Editing a nanobody against an OB domain-containing protein

Target, an OB domain-containing protein (possibly one domain of it): MTDSKNSMKRLPAVEKQISTIDSKSDVRVRILGTVIGNDNNSIMIDDGSGKAEVLFESPIEYIKEGQFIRIITRILPTISGFRCQGECIQVLEDFDIKLYKDSRNIISR

Starting nanobody, numbered sequentially along the chain: QVQLVQSGGGLVQAGGSLRLSCAASVRIGSFNYMGWYRQAPGKQRELVADIFWSGFTIYADSGKGRFTISRDNAKNTVYLQMNRLKPEDTAVYYCHASESGNREDLAWGQGTQVTVSS

Backbone model:
């Protein structure tokens, strides 16, 4: 096996809430939350602890507002904070969406 | 550390317009998002609009189609243009900003009263 991309080139994503991301030490994180926007190659996610804009290399047309998703993203430090470079996105099952409907008024539209 | 200084607001007749301004002490392009909340007497603060670092905007249903959030990087200021105001829009409007995206670590402006008379 000469191409073992998942074991040799990438560190495992650390599960984090947006509020706990530390741009100094976090390199790749996994975030679970609700889609609050999808425009071109940007996905806006709200996980209850915060809101983040995640930039992908290309548009992700199958993602819709209100869906519950898991994103794996690199954290790119900036002068005042960080930016998120999305690597993977996965829509989670309807069961998980139901759990987050109770908190929709917190997310705000 | 970060300071947000609001201006605008006041008393206006129903159907009228107002523009709120929020000047930041740091470059507004450095925030992950900025926006506006409002709070009517006896009610919880509610989102009005957000603008993200890429320029993408989100609006609460209550103001969708009537309110427009925008920014001017040269003036280091974000604006909320409110058209066709209704008495239900009467509230204190608060500017907010987040460097980290953390909801618990928002910078807040001092608030400005908007009163819409019938």
């Amino acid at each position: 096996m000469t191409d073992s991309k998942n074991s040799m080139k990438r560190l495992p994503a650390v599960e984090k809430q947006i509020s706990t991301i530390d741009s100094k030490s976090d390199v790749r994180v996994r975030i679970l939350g609700t889609v609050i926007g999808n425009d071109n190659n940007s996905i806006m996610i709200d996980d209850g602890s915060g809101k983040a804009e995640v930039l992908f290399e290309s548009p992700i047309e199958y993602i819709k507002e209100g869906q519950f998703i898991r994103i794996i993203t690199r954290i790119l430090p900036t002068i005042s904070g960080f930016r998120c470079q999305g690597e993977c996105i996965q829509v989670l099952e309807d069961f998980d969406i139901k759990l987050y409907k109770d908190s929709r008024n917190i997310i705000s539209r | 550390q970060v300071q947000l200084v609001q201006s605008g607001g006041g008393l206006v007749q129903a159907g009228g317009s107002l523009r709120l301004s929020c000047a930041a002490s740091v470059r507004i392009g450095s925030f992950n998002y900025m926006g506006w909340y409002r709070q009517a007497p006896g009610k919880q603060r509610e989102l009005v609009a957000d603008i993200f670092w890429s320029g993408f905007t989100i609006y609460a249903d209550s103001g969708k189609g009537r309110f427009t959030i925008s920014r001017d990087n040269a003036k280091n200021t974000v604006y909320l243009q409110m058209n066709r105001l209704k008495p239900e829009d009467t509230a204190v409007y608060y500017c907010h900003a987040s460097e980290s995206g953390n909801r618990e670590d928002l910078a807040w402006g001092q608030g400005t009263q908007v009163t819409v008379s019938s």

Every structure here, and every gain, loss or tie, is estimated by computation rather than measured.

1. Problem: The first round applies S54Y/S100W/N102T to the starting nanobody. Binder Ser54 hydrogen-bonds to target Glu53, Ser100 grazes target Ile18 and Phe82, and Asn102 rests on target Ser19. What happens? Solution: The variant is a far poorer predicted binder, with no reliable placement on the target. Two large rings may crowd sites that held serines. The start remains the working design.

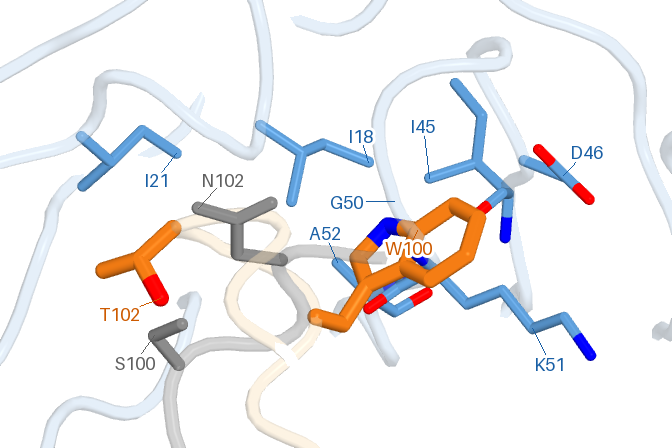
S100W/N102T overlaid on the earlier pose near target Ile18 and Lys51, with old side chains gray, new ones orange and target residues blue. Each close-up shows one of several predicted models, with close polar atoms joined by dashes; the text goes by what most predictions agree on, which may be fewer bonds.

2. Problem: Binder Phe31 brushes target Arg83, while Gly101 pairs backbone to backbone with target Lys51. How does F31T/G101D fare? Solution: It is computed to be strongly unfavorable, and its pose is uncertain. The backbone pairing may depend on glycine's small size and flexibility, though either edit could be responsible.

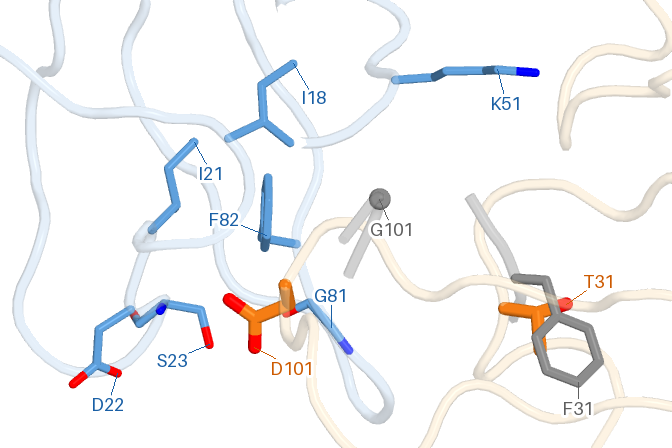
F31T/G101D overlaid on the earlier pose near target Lys51 and Phe82.

3. Problem: In binder CDR1, Phe31 grazes target Arg83 and Asn32 hydrogen-bonds to it. What does F31N/N32Y do? Solution: The variant is expected to be a weaker binder. Asn31 settles against target Phe82, but Tyr32 finds no lasting partner. The backbones of binder Gly29 and Ser54 also release target Arg83 and Glu53, so lost hydrogen bonds probably outweigh the new packing.

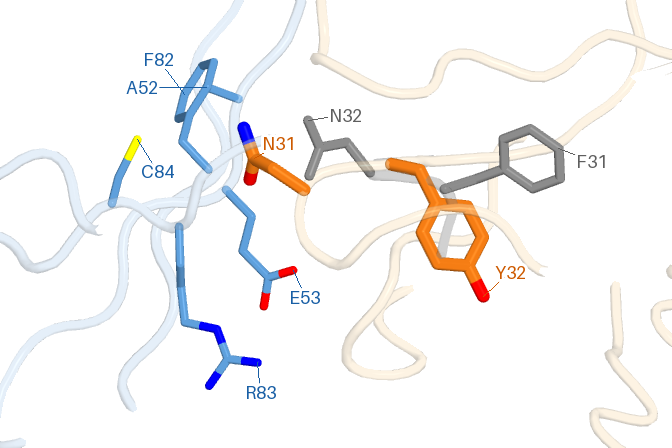
F31N/N32Y near target Phe82 and Arg83, with the old binder overlaid on the new pose.

4. Problem: Binder Ile58 lies against target Ile36, and Asn102 against target Ser19. What follows from I58N/N102G? Solution: This is a poorer predicted binder. Both new residues make only glancing contact, and the pose shifts. Binder Trp53 reaches target Leu55, but binder Gly29, Ser30 and Gly101 lose their backbone hydrogen bonds to the target. Reduced packing may let the loops slide.

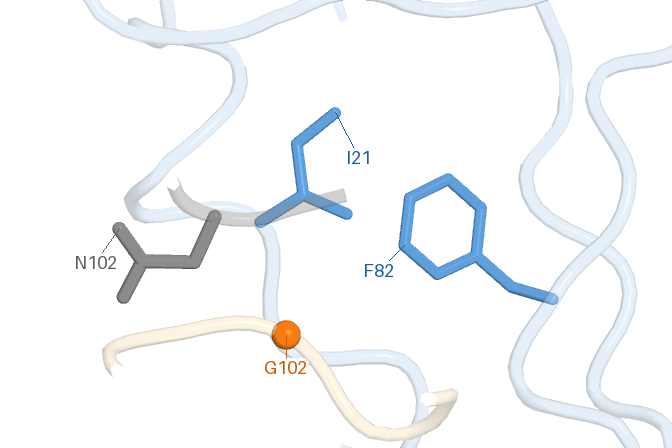
N102G near target Ile21 and Phe82, with the old binder overlaid on the new pose.

5. Problem: Binder Trp53 and Ser54 both hydrogen-bond to target Glu53, and Trp53 also leans on target Arg83. How does W53M/S54P compare? Solution: A much weaker binder is expected, and no dependable pose emerges. Proline lacks the backbone NH that Ser54 offers the glutamate, which is a plausible cause.

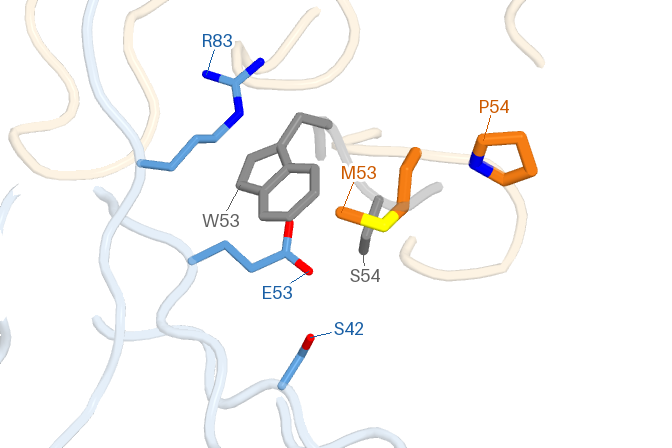
W53M/S54P overlaid on the earlier pose near target Glu53 and Arg83.

6. Problem: Binder Trp53 sits against target Glu53 and Arg83, and Phe56 covers target Gly37, Asp39 and Met44. What about W53S/F56L? Solution: The pair is computed to be unfavorable, with no clear binding arrangement. Shrinking two CDR2 side chains at once probably removes useful packing surface.

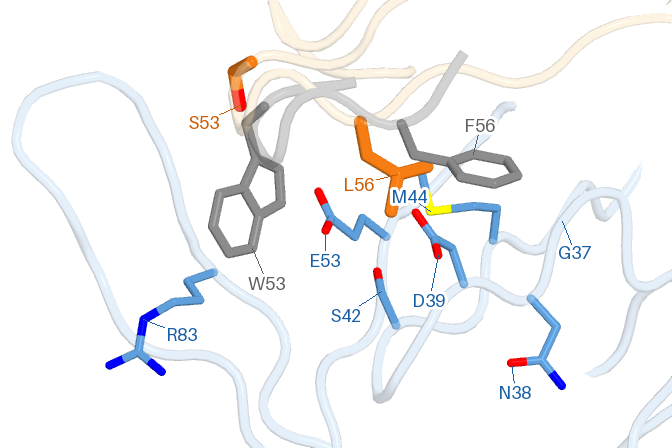
W53S/F56L with target Asp39, Met44, Glu53 and Arg83.

7. Problem: Binder Ser100 skims target Ile18 and Phe82, and Asn102 meets target Ser19. What is the effect of S100E/N102Q? Solution: The result is a far poorer predicted binder whose contacts cannot be assigned. Placing a charge beside hydrophobic residues may be costly.

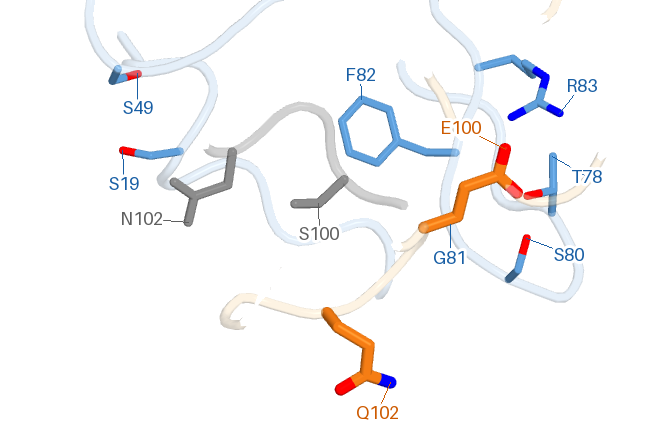
S100E/N102Q overlaid on the earlier pose near target Ser19 and Phe82.

8. Problem: Binder Phe52 nestles among target Met44, Lys51 and Glu53, while Phe31 grazes target Arg83 and Asn102 touches target Ser19. How does F31W/F52V/N102R fare? Solution: It is expected to be a much weaker binder and has no trustworthy pose. Valine may underfill the ring's site, although the round cannot separate the three edits.

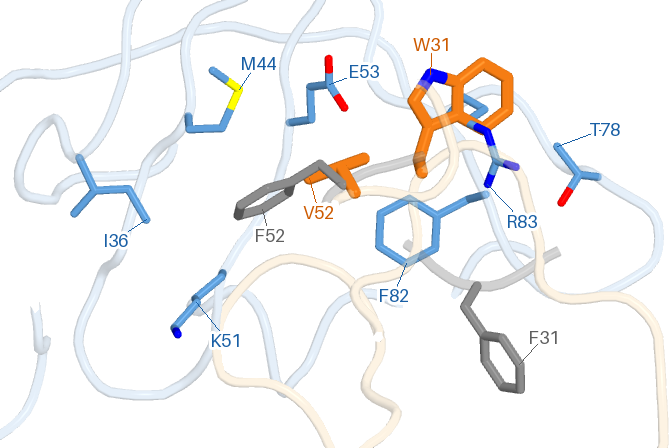
F31W/F52V overlaid on the earlier pose near target Met44, Lys51 and Arg83.

9. Problem: Binder Asn32 hydrogen-bonds to target Arg83, and Ser100 lightly contacts target Ile18 and Phe82. What does N32Q/S100N do? Solution: It gives a better predicted binder, which becomes the working design. Gln32 lies on target Ala52 and hydrogen-bonds to the backbones of target Glu53 and Phe82, while Asn100 packs against that phenylalanine. Binder Phe52 also gains target Ala52, and the Trp53 backbone bonds to target Glu53. Glutamine's extra methylene may bring its amide within reach of the target backbone, but both edits could contribute.

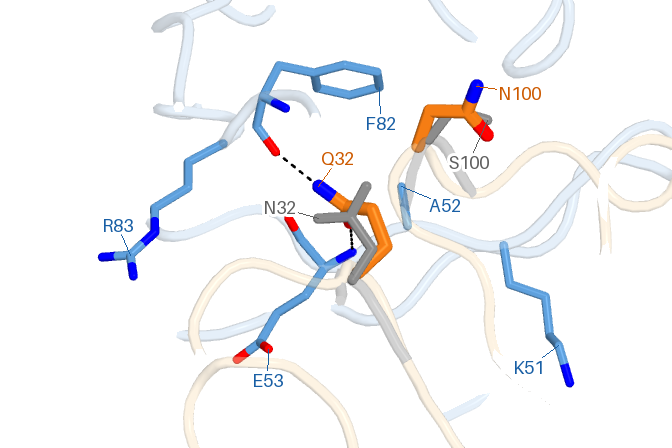
N32Q/S100N with target Ala52, Glu53 and Phe82.

10. Problem: Binder Trp53 now lies against target Glu53, Leu55 and Arg83, with its backbone bonded to the glutamate. What does W53R change? Solution: The edit is computed to be about neutral and is not kept. Arg53 retains the backbone bond but loses the ring's packing, and binder Gln32 and Phe52 lose contact with target Ala52. The backbone bond may matter more here than the ring.

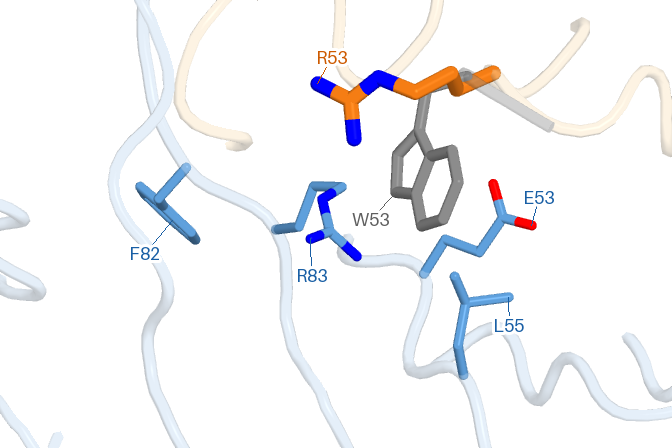
W53R with target Glu53, Leu55 and Arg83.

11. Problem: Binder Ser30 touches target Thr78 and hydrogen-bonds to target Ser80, while Phe56 covers target Gly37, Asp39 and Met44. How does S30T/F56V compare? Solution: It is computed to be strongly unfavorable, leaving the pose unresolved. Valine may be too short to span that patch, and threonine's added methyl could also interfere.

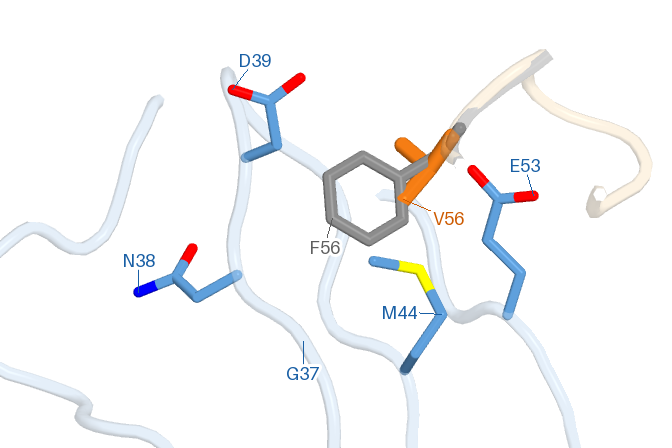
F56V overlaid on the earlier pose near target Gly37, Asp39 and Met44.

12. Problem: Binder Ser54 bonds to target Glu53 through both backbone and side chain, Phe56 covers the patch at target Met44, and Asn102 meets target Ser19. What about S54Y/F56L/N102D? Solution: The variant is a much poorer predicted binder, without a credible pose. Round 1 also included S54Y, which suggests, without isolating it, that tyrosine cannot reproduce serine's close grip on the glutamate.

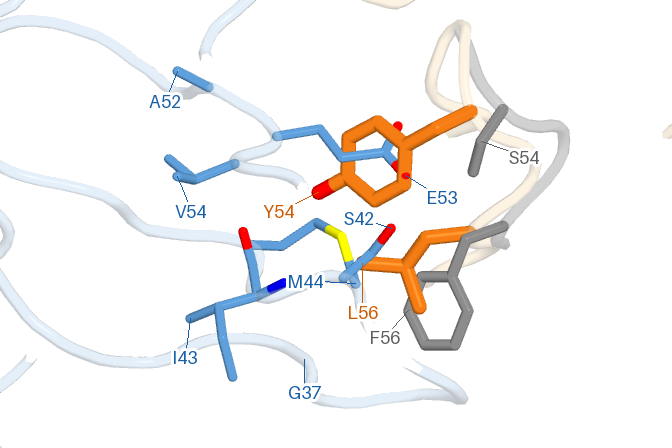
S54Y/F56L overlaid on the earlier pose near target Met44 and Glu53.

13. Problem: Binder Tyr33 and Phe52 both lie against target Lys51, and Phe31 brushes target Ser80. What follows from F31I/Y33D/F52L? Solution: A far weaker binder is expected, and its placement is uncertain. Aspartate could attract the lysine, but losing both rings around that side chain may cost more.

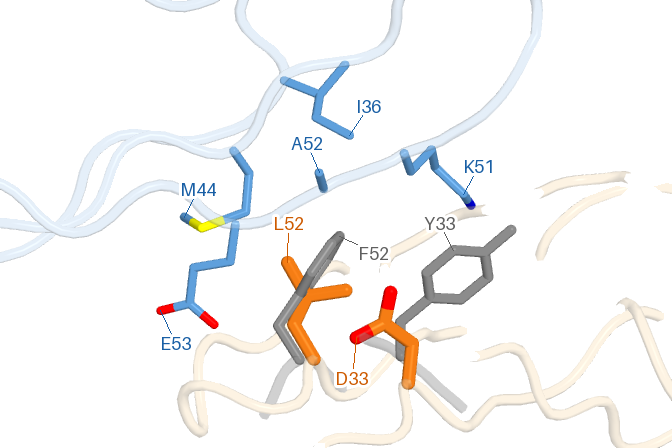
Y33D/F52L overlaid on the earlier pose near target Met44 and Lys51.

14. Problem: Binder Arg103 forms a salt bridge with target Asp46 and follows the target loop from Gly48 to Gly50, close to the positive charge of target Lys51. How does R103Y fare? Solution: The edit is computed to be favorable and joins the working design. Tyr103 hydrogen-bonds to target Asp46, keeps the backbone pairing with target Ser49, and packs along the loop and Lys51. Broader packing and relief of charge repulsion are likely reasons.

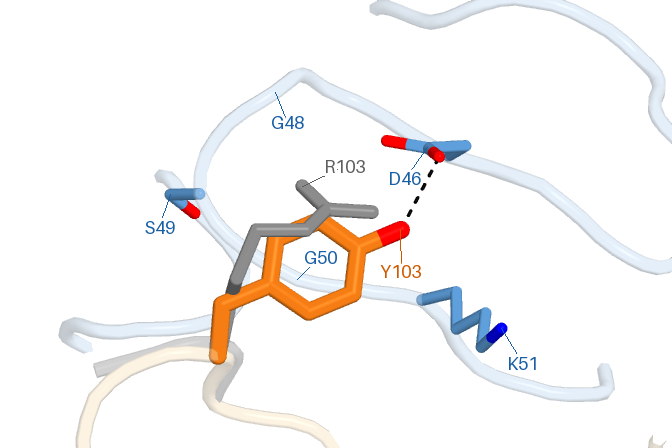
R103Y with target Asp46, Ser49 and Lys51.

15. Problem: Binder Ser30 contacts target Thr78 and Ser80, Phe56 covers target Gly37 to Asp39 and Met44, and Tyr103 lines the loop beside target Asp46. What does S30D/F56R/Y103R do? Solution: The variant is expected to be a stronger binder, and all three edits carry forward. Asp30 forms a salt bridge with target Arg83. Arg56 hydrogen-bonds to target Asn41 and the Asp39 backbone while lying across Asp39, Ser42 and Met44. The restored Arg103 holds the target loop without its former salt bridge. Given round 14, the new polar contacts probably drive the gain more than the reversion does, but no edit is isolated.

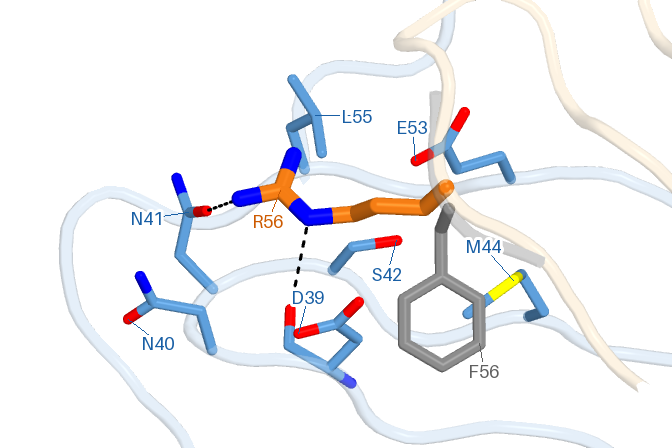
F56R with target Asp39, Asn41, Ser42 and Met44.

16. Problem: Binder Tyr33 rests on target Lys51, and Phe52 on target Met44, Lys51, Ala52 and Glu53. What is the effect of Y33R/F52L? Solution: This is a far poorer predicted binder, with no settled pose. Both charges have now fared badly at position 33, each alongside F52L, so the loss of one or both rings is the likelier common cause.

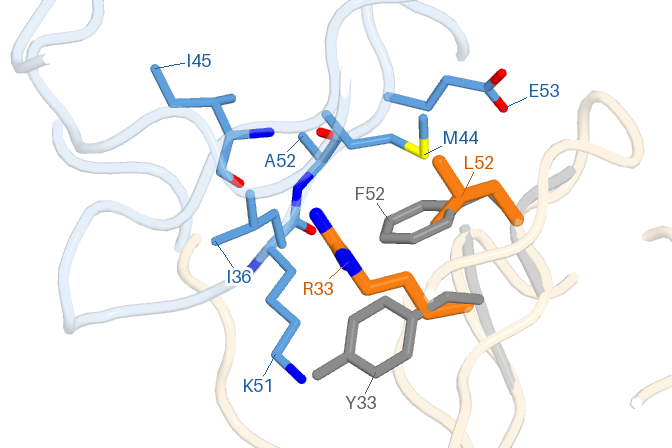
Y33R/F52L overlaid on the earlier pose near target Met44, Lys51 and Glu53.

17. Problem: Binder Phe31 now packs against target Ser80, and Gln32 bonds to the backbones of target Glu53 and Phe82. How does F31L/Q32L compare? Solution: It is computed to be unfavorable. Leu31 hardly reaches target Ser80, and Leu32 touches target Gly81 and Phe82 but has no amide for hydrogen bonding. Binder Asp30 also loses its salt bridge, and Phe52 leaves target Lys51. Hydrophobic contact seems a poor substitute for these polar links.

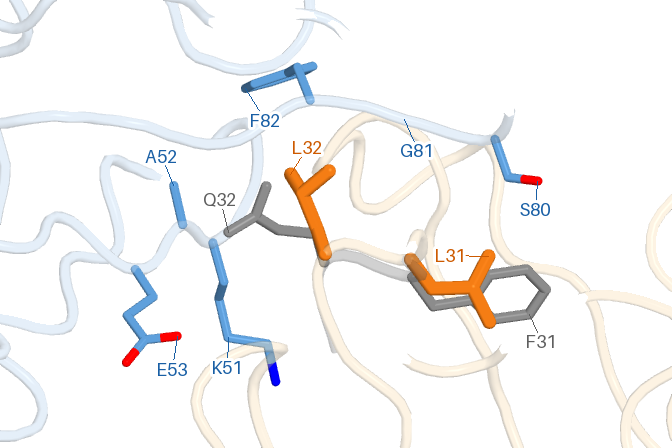
F31L/Q32L with target Glu53, Ser80, Gly81 and Phe82.

18. Problem: Binder Gln32 bridges target Glu53 and Phe82, Arg56 bonds to target Asp39 and Asn41, and Glu104 has no consistent partner. What about Q32N/R56F/E104D? Solution: A much weaker binder is expected. Asn32 only skims target Phe82, and Phe56 returns to packing on target Gly37, Asp39 and Met44. The missing hydrogen bonds at these two positions probably explain the drop.

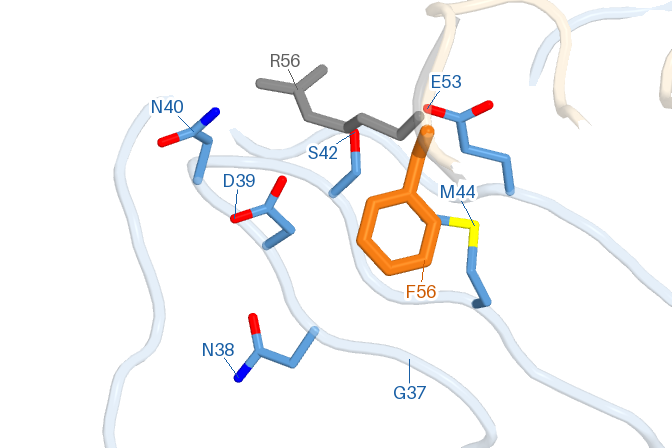
R56F with target Gly37, Asp39 and Met44.

19. Problem: Binder Gly101 and Arg103 pair with the backbones of target Lys51 and Ser49, respectively. What follows from G101N/R103G? Solution: The pair is computed to be strongly unfavorable. Both pairings vanish, as Asn101 bonds to target Ser23 and Gly103 only grazes target Ser19. Binder Arg56 gains a salt bridge with target Asp39, but Trp53 loses its backbone bond to target Glu53. CDR3 appears to slip out of register.

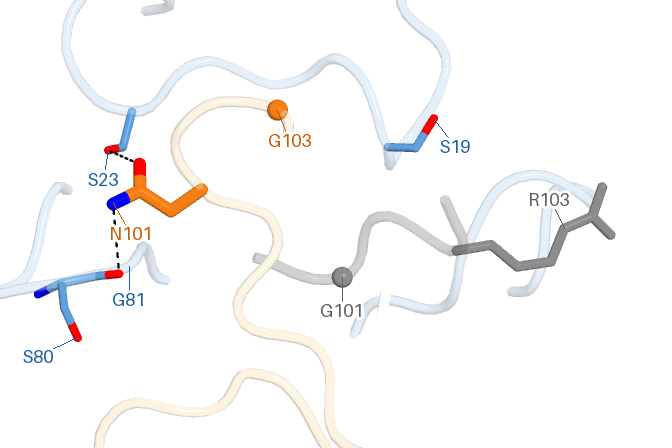
G101N/R103G near target Ser19 and Ser23, with the old binder overlaid on the new pose.

The best design overall is the working design from round 15, which carries S30D/N32Q/F56R/S100N. It is a far better predicted binder than the start, and its interface is modelled with confidence.

Final sequence: QVQLVQSGGGLVQAGGSLRLSCAASVRIGDFQYMGWYRQAPGKQRELVADIFWSGRTIYADSGKGRFTISRDNAKNTVYLQMNRLKPEDTAVYYCHASENGNREDLAWGQGTQVTVSS

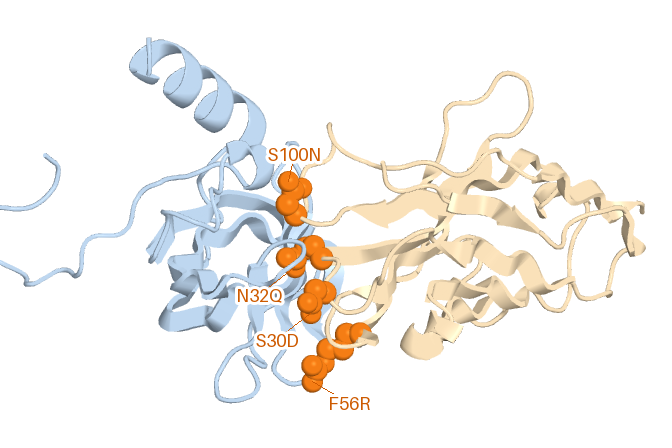
The whole final complex, with the target pale blue, the binder pale orange and side chains that differ from the start as orange spheres.

The predictions favor a binder that grips the target strand from Lys51 to Glu53. Binder Tyr33 and Phe52 place rings against the lysine, Asp50 pairs with its charge, and the small Ser54 and the backbone at position 53 hold the glutamate. Position 53 accepts tryptophan or arginine, while position 32 appears to need an amide with glutamine's reach.

Around this core, the predictions favor binder Asp30 facing target Arg83, a long hydrogen-bond donor at position 56 beside target Asp39 and Asn41, and Asn100 against target Phe82, although each arrived with other edits. Binder Ile58 and Asn102 supply packing, and Gly101 and position 103 pair with the target backbone. Tyrosine outperforms arginine at 103 as a single edit, but is untested alongside Asp30 and Arg56.

The changes to avoid in the binder, all inferred from combined edits, are removing the rings at 33 and 52, placing tyrosine or proline at 54, using short aliphatic side chains at 56, putting a large ring or negative charge at 100, and replacing Gly101. Every variant that alters Phe31 or Asn102 is also a poorer predicted binder.